# Substitutions in a nanobody against Desulfobulbus oligotrophicus glutaredoxin

The target was glutaredoxin from Desulfobulbus oligotrophicus.

Target sequence: MDAKKNTLAAEDAWNLLRTARQVLVARGKNFQVFAPQTDSKEDLLAKALGRTGNLRAPTIRINDEIWVGFSESLYARLPG

Starting nanobody (numbered sequentially, not by an antibody scheme): QVQLVESGGGLAQAGGSLRLSCAASGRTFEHMLNAWFRQPPGKEREFVAAGSSDGSKTYYADSVKGRFTISRDNAKNTVYLQMNSLKPEDTAVYYCAAFQDLTYGYTESLRYWGQGTQVTVSS

Co-folded model of the target and the binder:
Amino acid sequence: MDAKKNTLAAEDAWNLLRTARQVLVARGKNFQVFAPQTDSKEDLLAKALGRTGNLRAPTIRINDEIWVGFSESLYARLPG
Amino acid sequence: QVQLVESGGGLAQAGGSLRLSCAASGRTFEHMLNAWFRQPPGKEREFVAAGSSDGSKTYYADSVKGRFTISRDNAKNTVYLQMNSLKPEDTAVYYCAAFQDLTYGYTESLRYWGQGTQVTVSS
Repeated sequence: MDAKKNTLAAEDAWNLLRTARQVLVARGKNFQVFAPQTDSKEDLLAKALGRTGNLRAPTIRINDEIWVGFSESLYARLPG
Repeated sequence: QVQLVESGGGLAQAGGSLRLSCAASGRTFEHMLNAWFRQPPGKEREFVAAGSSDGSKTYYADSVKGRFTISRDNAKNTVYLQMNSLKPEDTAVYYCAAFQDLTYGYTESLRYWGQGTQVTVSS
């Protein structure tokens, strides 16, 4: 990869998200937890992709989890 | 590697203002979420503010919303926290942090924390 893109569409987003043990997707002031190995791909992507069909920003990896979007309750789990 | 150095802490009076800076050395803040955390005396570290990697969005804890503003100057590799209307409850060690934003296609997880700067607000 010569350059990084600032968007990940559904297929690329899934390939990233499936690498995590859990994906925590921001929802309002809270978040929802998915296990990509057992939960529905379609359900996870429905929450993790934004209106444009791209992975919601910000997305960060914390240990074996990936956090999608922002919420205060999600980020209150930092530092770690 | 990115090294983060906070500055601008110190003593302030209630109602006053301080501006914290977080300078990056080595690599730039490109494609990183920038955040500020604080650790009040005897308490756990808590989230304060974050700025999205493209600079288009900012996020704040309810306790500081309307009083604190996160910003960054990419030309200077520096993130700021403008703290207005300070309260004694804002007394804490303030930490700058940076996290790789994976929406840019990165697969590596990179996280950086500064050493912290003390802010003390007296009544």

All structures and binding outcomes here were predicted by computation, and none was measured.

## Step 1: L33E, F99L and G105R

L33E, F99L and G105R together lowered computed binding relative to the starting design. In CDR1, Glu33 kept the leucine's contacts with target Pro58 and Tyr75 and added a hydrogen bond to the tyrosine. In CDR3, Leu99 held target Ile60 and Leu78 but lost Ile62, while Arg105 formed a salt bridge with target Asp12. The new polar bonds may not have repaid the cost of placing a charge on a largely nonpolar patch and shrinking Phe99.

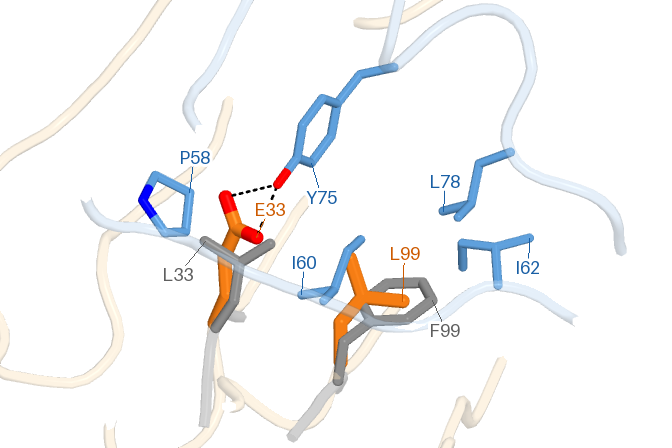
L33E and F99L are shown near target Pro58, Ile60, Ile62, Tyr75 and Leu78, with old side chains gray, new ones orange and target residues blue. Only one of the repeated predictions is pictured each time, with dashes for its possible hydrogen bonds; the text goes by what most predictions agree on, which may be fewer bonds.

## Step 2: Y59Q, D101S and T107Y

With Y59Q, D101S and T107Y, the variant was far inferior to the starting design by the score. Tyr59 in CDR2 had rested against target Phe70. In CDR3, Asp101 had touched target Pro58 and bonded to the Thr59 backbone, and Thr107 had grazed target Arg61. The variant could not be placed reliably, so loss of the aromatic contact was only one possible cause.

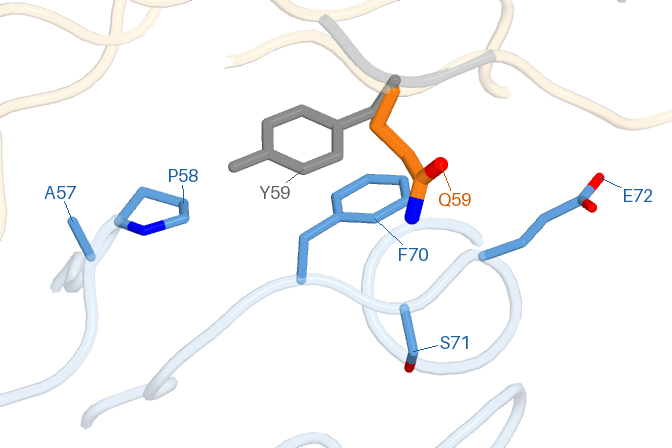
Y59Q is overlaid on the earlier pose, near target Pro58, Phe70 and Glu72.

## Step 3: Q100L and D101L

The CDR3 pair Q100L and D101L had a positive predicted effect and gave the best design so far. Leu100, like the glutamine, only brushed target Thr59 and Ile60. Leu101 gave up the aspartate's hydrogen bond to target Thr59 but stayed against Pro58, whose nonpolar ring plausibly suited an uncharged neighbor better. Nearby, binder Leu102 reached target Ile66 and binder Thr107 gained a backbone hydrogen bond to target Arg61, although the loop lost contacts with target Ala57 and Lys5.

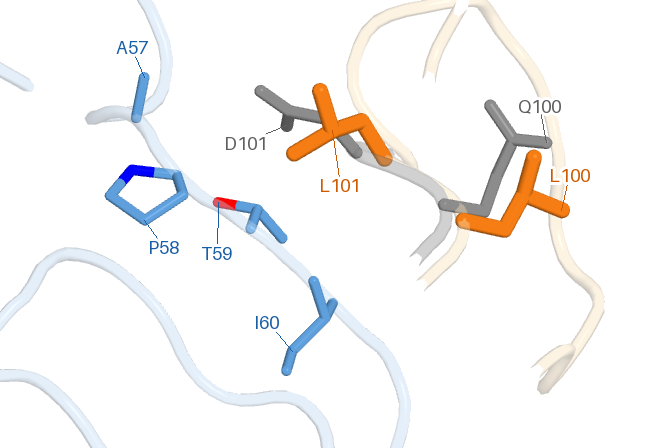
D101L and Q100L appear with target Ala57, Pro58, Thr59 and Ile60.

## Step 4: L101H, Y104W and Y106P

Computed binding went down sharply when L101H, Y104W and Y106P were added to the step 3 design. In CDR3, Leu101 had met target Pro58, Tyr104 had met target Lys4 and Asn6, and Tyr106 had skimmed target Leu16. No dependable model of the new complex emerged. A polar histidine may have suited the patch poorly, or proline may have distorted the loop.

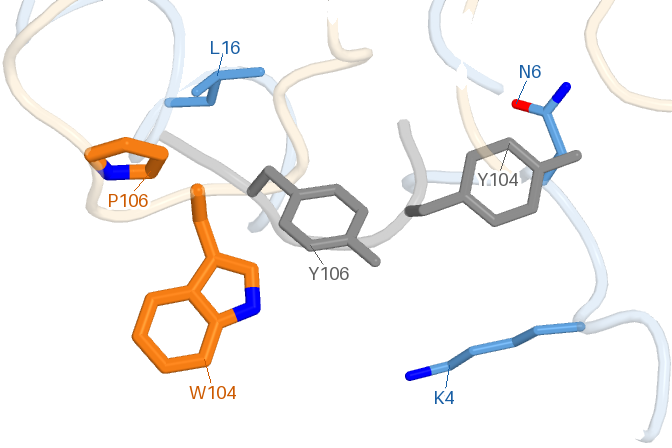
Y104W and Y106P are drawn on the earlier pose with target Lys4, Asn6 and Leu16.

## Step 5: Y59V, T103S and Y104T

Y59V, T103S and Y104T were expected to reduce affinity greatly. Binder Tyr59 had spanned target Pro58 and Phe70, whereas Val59 met Phe70, Glu72, Tyr75 and Ala76 as the nanobody shifted. The smaller Ser103 and Thr104 let go of target Leu55, Lys4 and Asn6, and framework Asp62 lost its salt bridge to target Lys29. The replaced side chains therefore seemed to help set the binder's orientation.

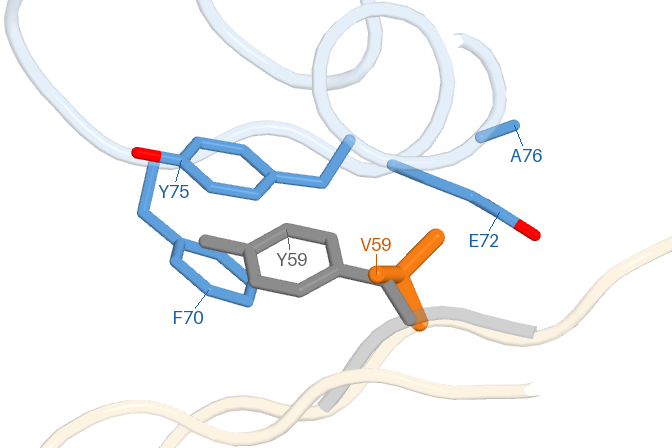
Y59V is shown with target Phe70, Glu72, Tyr75 and Ala76, with the old binder laid onto the new pose.

## Step 6: L102T and T107I

The predicted effect of L102T with T107I was strongly negative. Leu102 in CDR3 had nestled among target Leu16, Thr59, Ile60, Arg61 and Ile66, pairing its backbone with the strand at Thr59. Binder Thr107 had made a backbone hydrogen bond to target Arg61. The variant's placement was uncertain, but a short, polar threonine probably filled the leucine's site poorly.

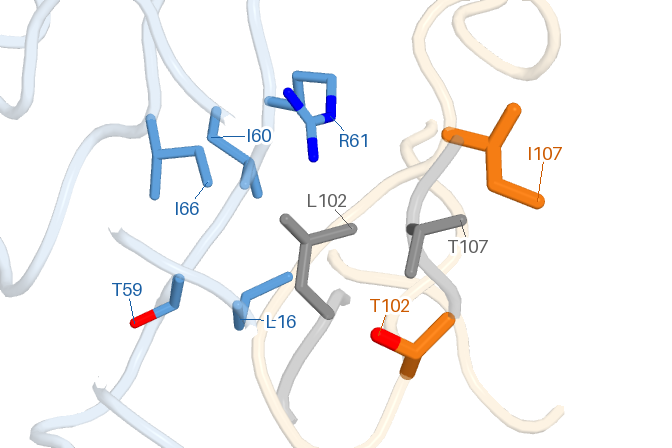
L102T and T107I are overlaid on the earlier pose beside target Leu16, Thr59, Arg61 and Ile66.

## Step 7: F99Y, L102S and S109N

Combining F99Y, L102S and S109N in CDR3 sent computed binding far down. Phe99 had lain against target Ile60, Ile62 and Leu78, and Ser109 had bonded to the backbone of target Arg61. The model was too uncertain to assign new contacts. As in step 6, a small polar residue replaced binder Leu102, making lost hydrophobic packing a likely contributor.

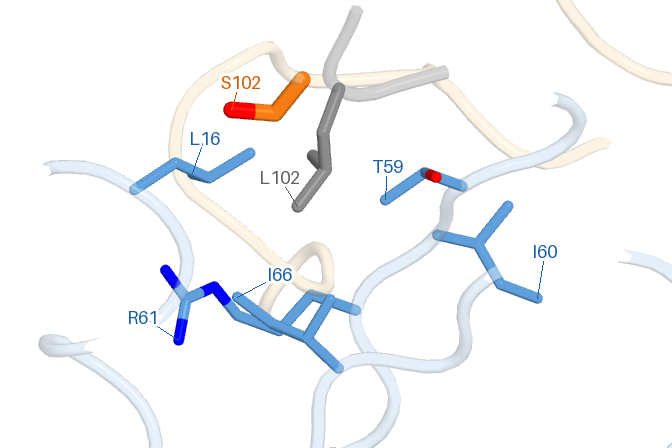
L102S is drawn on the earlier pose among target Leu16, Thr59, Ile60, Arg61 and Ile66.

## Step 8: M32F, K57R and S109D

M32F, K57R and S109D made a design superior by the score to that of step 3, and all were carried forward. Neither residue at CDR1 position 32 made lasting contact. In CDR2, Arg57 reached target Ala57, which the lysine had not. Binder Asp109 stayed against target Arg61, added Ile62 and moved its hydrogen bond from the Arg61 backbone to that of Asn63. Its negative charge may have suited the nearby target arginine, though no salt bridge was modelled.

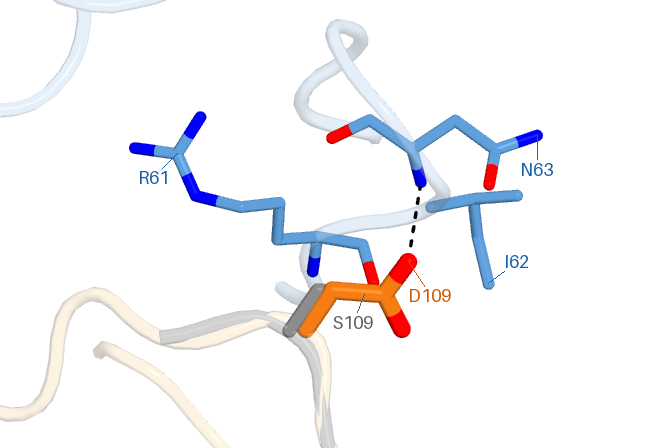
S109D appears beside target Arg61, Ile62 and Asn63.

## Step 9: Y59R and R111V

Against the step 8 design, Y59R and R111V were expected to reduce affinity substantially. Binder Tyr59 had covered target Pro58 and Phe70, while Arg111 in CDR3 had touched target Ile62 and hydrogen-bonded to Asn63. No trustworthy pose was obtained. Charge beside the nonpolar patch and loss of Arg111's long polar side chain could each have mattered.

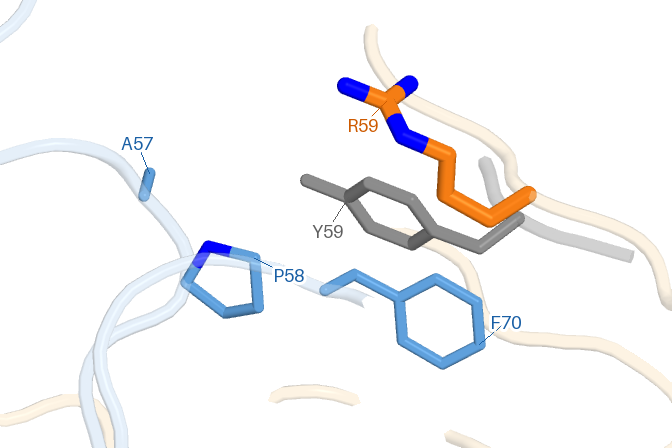
Y59R is shown with target Ala57, Pro58 and Phe70.

## Step 10: T28S and S52H

Computed binding went up with T28S and S52H, and this became the best design so far. Position 28 in CDR1 had no stable target partner before or after. In CDR2, His52 reached target Pro58, where serine had made no lasting contact, so its ring plausibly extended the cover over that proline. Binder Thr103 also gained a backbone-to-backbone hydrogen bond with target Thr7, and binder Tyr104 recovered the contact with target Asn6 lost in step 8.

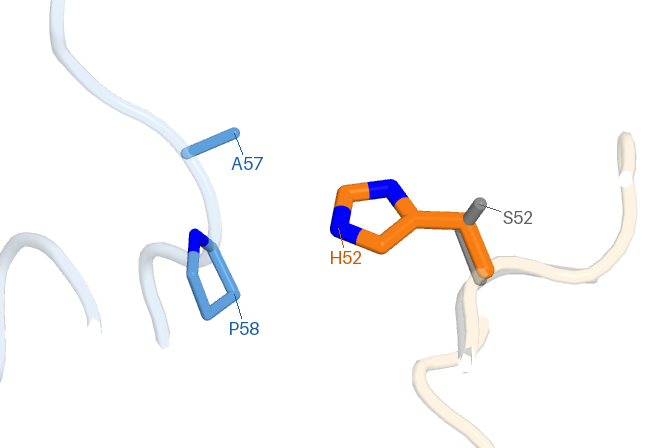
S52H is drawn next to target Ala57 and Pro58.

## Step 11: Y59G and Y106F

Y59G with Y106F was far inferior by the score to the step 10 design. Lacking a side chain, binder Gly59 lost target Pro58 and only grazed Phe70. Binder Phe106 gave up a marginal contact with target Leu16, which binder Thr107 also lost. Removing the ring at position 59 seemed the larger disruption.

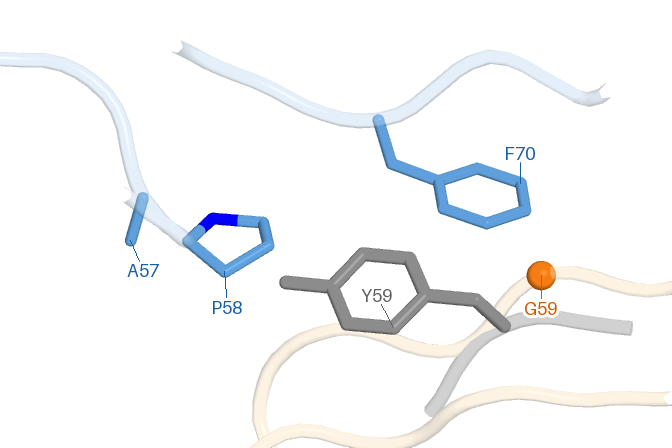
Y59G appears with target Ala57, Pro58 and Phe70.

## Step 12: H31N, Y104P and D109S

The predicted effect of H31N, Y104P and D109S was negative. Position 31 in CDR1 remained without a regular contact. In CDR3, Pro104 lost target Asn6, and Ser109 returned to bonding with the backbone of target Arg61, abandoning Ile62 and Asn63. Binder Thr103 also released target Thr7 and Leu55, suggesting that the loop had loosened in separate places.

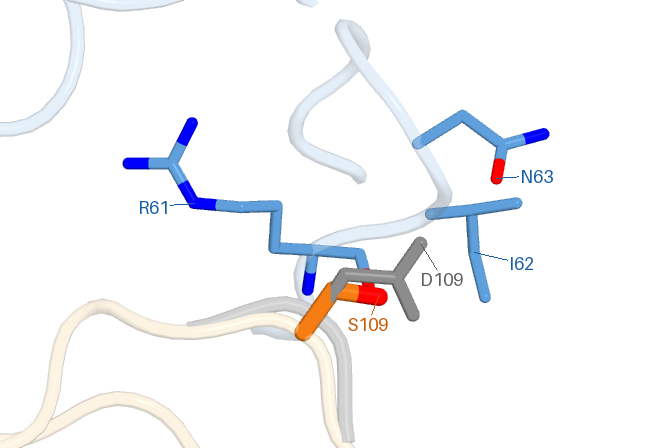
D109S is shown alongside target Arg61, Ile62 and Asn63.

## Step 13: D54S, L102H and T103D

D54S, L102H and T103D drove computed binding steeply down. Ser54 in CDR2 lost only a glancing contact with target Asn6. Binder His102 preserved the backbone pairing with target Thr59 but no longer reached Leu16 or Ile66. Binder Asp103 traded target Thr7 and Leu55 for Ala57 and Thr59. The surviving backbone bond apparently could not make up for the missing nonpolar contacts.

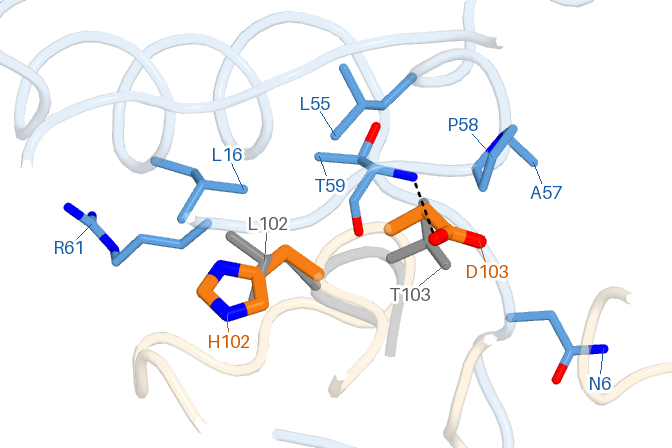
L102H and T103D are drawn near target Leu16, Leu55, Ala57, Thr59 and Arg61.

## Step 14: D54T and Y104W

D54T and Y104W left computed binding essentially unchanged and were not kept. Binder Thr54 lost the aspartate's faint contact with target Asn6. Binder Trp104 spread from Asn6 to Lys4 and Lys5 on the target and hydrogen-bonded to Asn6, as did binder Thr103. Extra contact with this polar N-terminal stretch seemed to be worth little, perhaps because water served it equally well.

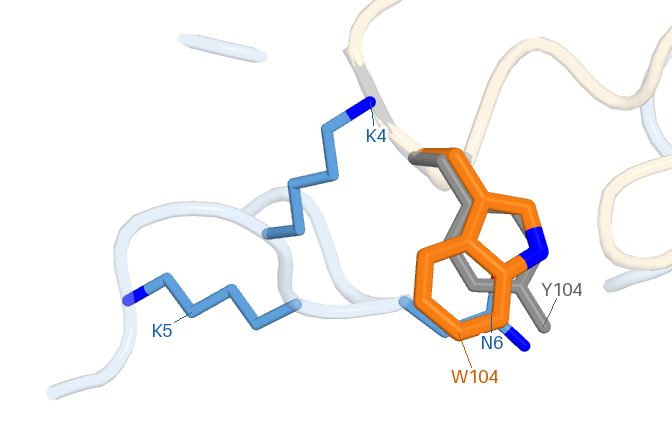
Y104W appears with target Lys4, Lys5 and Asn6.

## Step 15: T103G and Y104P

The predicted effect of T103G with Y104P was roughly neutral, so the step 10 design stood. Binder Gly103 lost the threonine's backbone bond with target Thr7 and its contact with Leu55. Binder Pro104 lay along target Asn6, Thr7 and Leu8, where tyrosine had met only Asn6, which may have compensated. The same proline had lacked lasting contacts in step 12, suggesting that its fit depended on the surrounding loop.

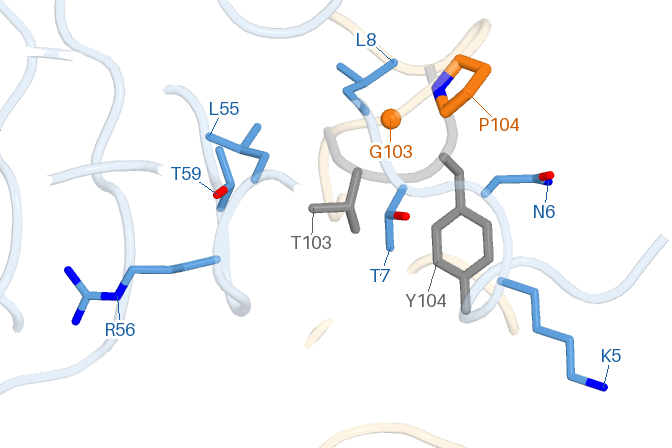
T103G and Y104P are shown near target Asn6, Thr7, Leu8 and Leu55.

## Step 16: Y59T, L102M and T103P

Y59T, L102M and T103P were expected to reduce affinity by a wide margin. The nanobody shifted, moving its Thr59 from target Pro58 and Phe70 to Glu72 and Tyr75. Binder Met102 retained only the backbone bond with target Thr59, and binder Pro103, lacking an amide hydrogen, no longer bonded to target Thr7. Framework Phe47 lost target Phe70 and Tyr75. With so much rearranged, no single substitution could be blamed.

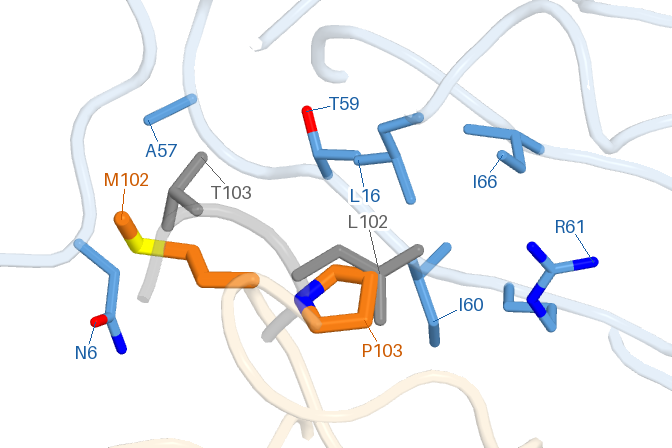
L102M and T103P appear among target Leu16, Thr59, Ile60, Arg61 and Ile66.

## Step 17: Y104G and D109S

By the score, Y104G with D109S was inferior to the best design so far. Binder Gly104 lost target Asn6, and its neighbor Thr103 again released target Thr7 and Leu55. Binder Ser109 bonded to the backbones of target Arg61 and Asn63 but lost Ile62. This echoed step 12 and was consistent with a preference for Asp109, although position 104 changed both times.

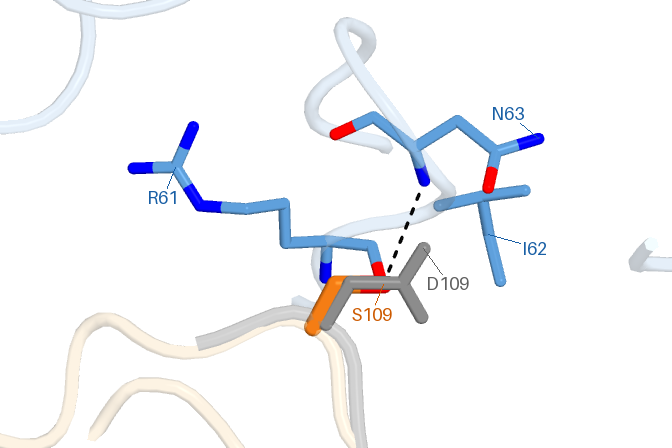
D109S is drawn with target Arg61, Ile62 and Asn63.

## Step 18: Y59W and F99Y

Computed binding went down with Y59W and F99Y. Binder Trp59 kept target Pro58 and Phe70 and added Ala57. Binder Tyr99 kept target Ile60, Ile62 and Leu78 and added a hydrogen bond to the Pro79 backbone. These contacts did not explain the decline; crowding by the larger ring or the cost of burying a hydroxyl remained possibilities.

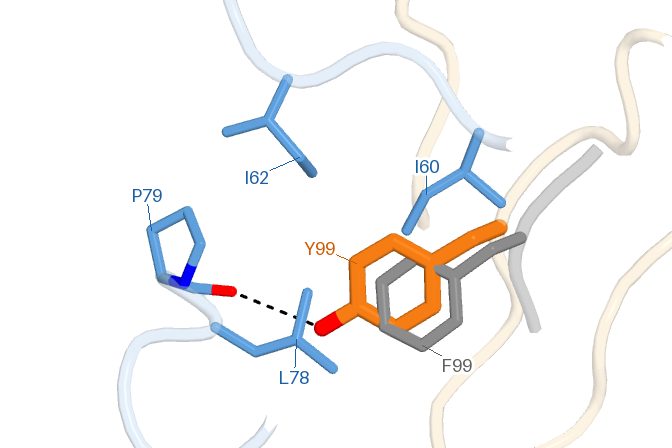
F99Y is shown beside target Ile60, Ile62, Leu78 and Pro79.

## Step 19: L33V, D54G and L102F

L33V, D54G and L102F had a strongly negative predicted effect. The shorter Val33 in CDR1 held target Pro58 but lost Tyr75, and binder Gly54 lost a faint contact with target Asn6. Binder Phe102 kept its backbone bond but missed target Leu16, while the following loop residues released target Asn6, Thr7 and Leu55. Shape, as well as hydrophobicity, probably mattered at these sites.

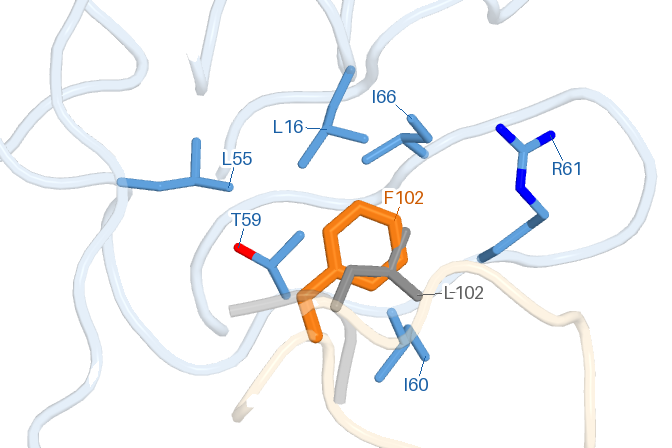
L102F appears with target Leu16, Leu55, Thr59, Ile60, Arg61 and Ile66.

## The final design: T28S, M32F, S52H, K57R, Q100L, D101L and S109D

The step 10 design, which included the substitutions from steps 3 and 8, was the best overall. It was far superior to the start by the score, and its interface was predicted with confidence.

Final sequence: QVQLVESGGGLAQAGGSLRLSCAASGRSFEHFLNAWFRQPPGKEREFVAAGHSDGSRTYYADSVKGRFTISRDNAKNTVYLQMNSLKPEDTAVYYCAAFLLLTYGYTEDLRYWGQGTQVTVSS

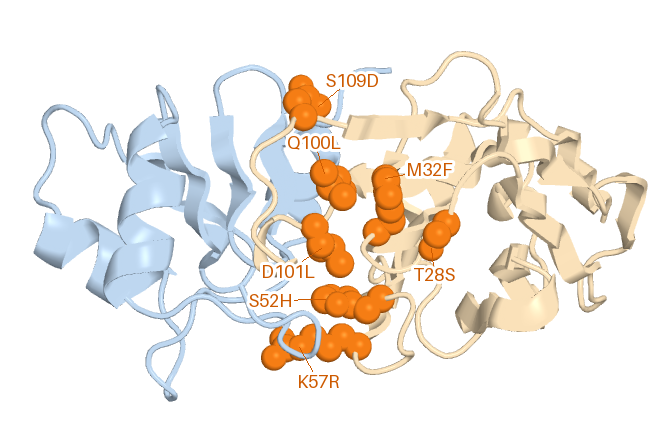
The whole final complex is shown with the target pale blue, the binder pale orange and side chains that differ from the start as orange spheres.

## What the predictions favored

The predictions favored closely fitted nonpolar side chains along the target's Thr59 to Ile62 strand and around its Pro58, Phe70 and Tyr75. Substitutions always came in groups, so preferences at single positions were inferred. The clearest were binder Leu102, which paired with the strand while reaching target Leu16 and Ile66, and binder Tyr59, which bridged target Pro58 and Phe70. Every variant replacing either was inferior by the score, and only the one with Trp59 avoided a large drop.

The favored binder also surrounded target Pro58 with Leu33, His52 and Leu101, and set Phe99 against target Ile60, Ile62 and Leu78. Its Asp109 and Arg111 supplied hydrogen bonds to target Asn63. In the framework, Phe47 met target Phe70 and Tyr75, and Asp62 paired with target Lys29.

Binder positions 103 and 104 tolerated some changes, but extra contact with the target's N-terminal stretch brought no clear predicted gain. The predictions argued against polar or differently shaped residues at binder position 102, nonaromatic ones at 59, and shrinking or adding polarity to Leu33 and Phe99, even where a new hydrogen bond resulted.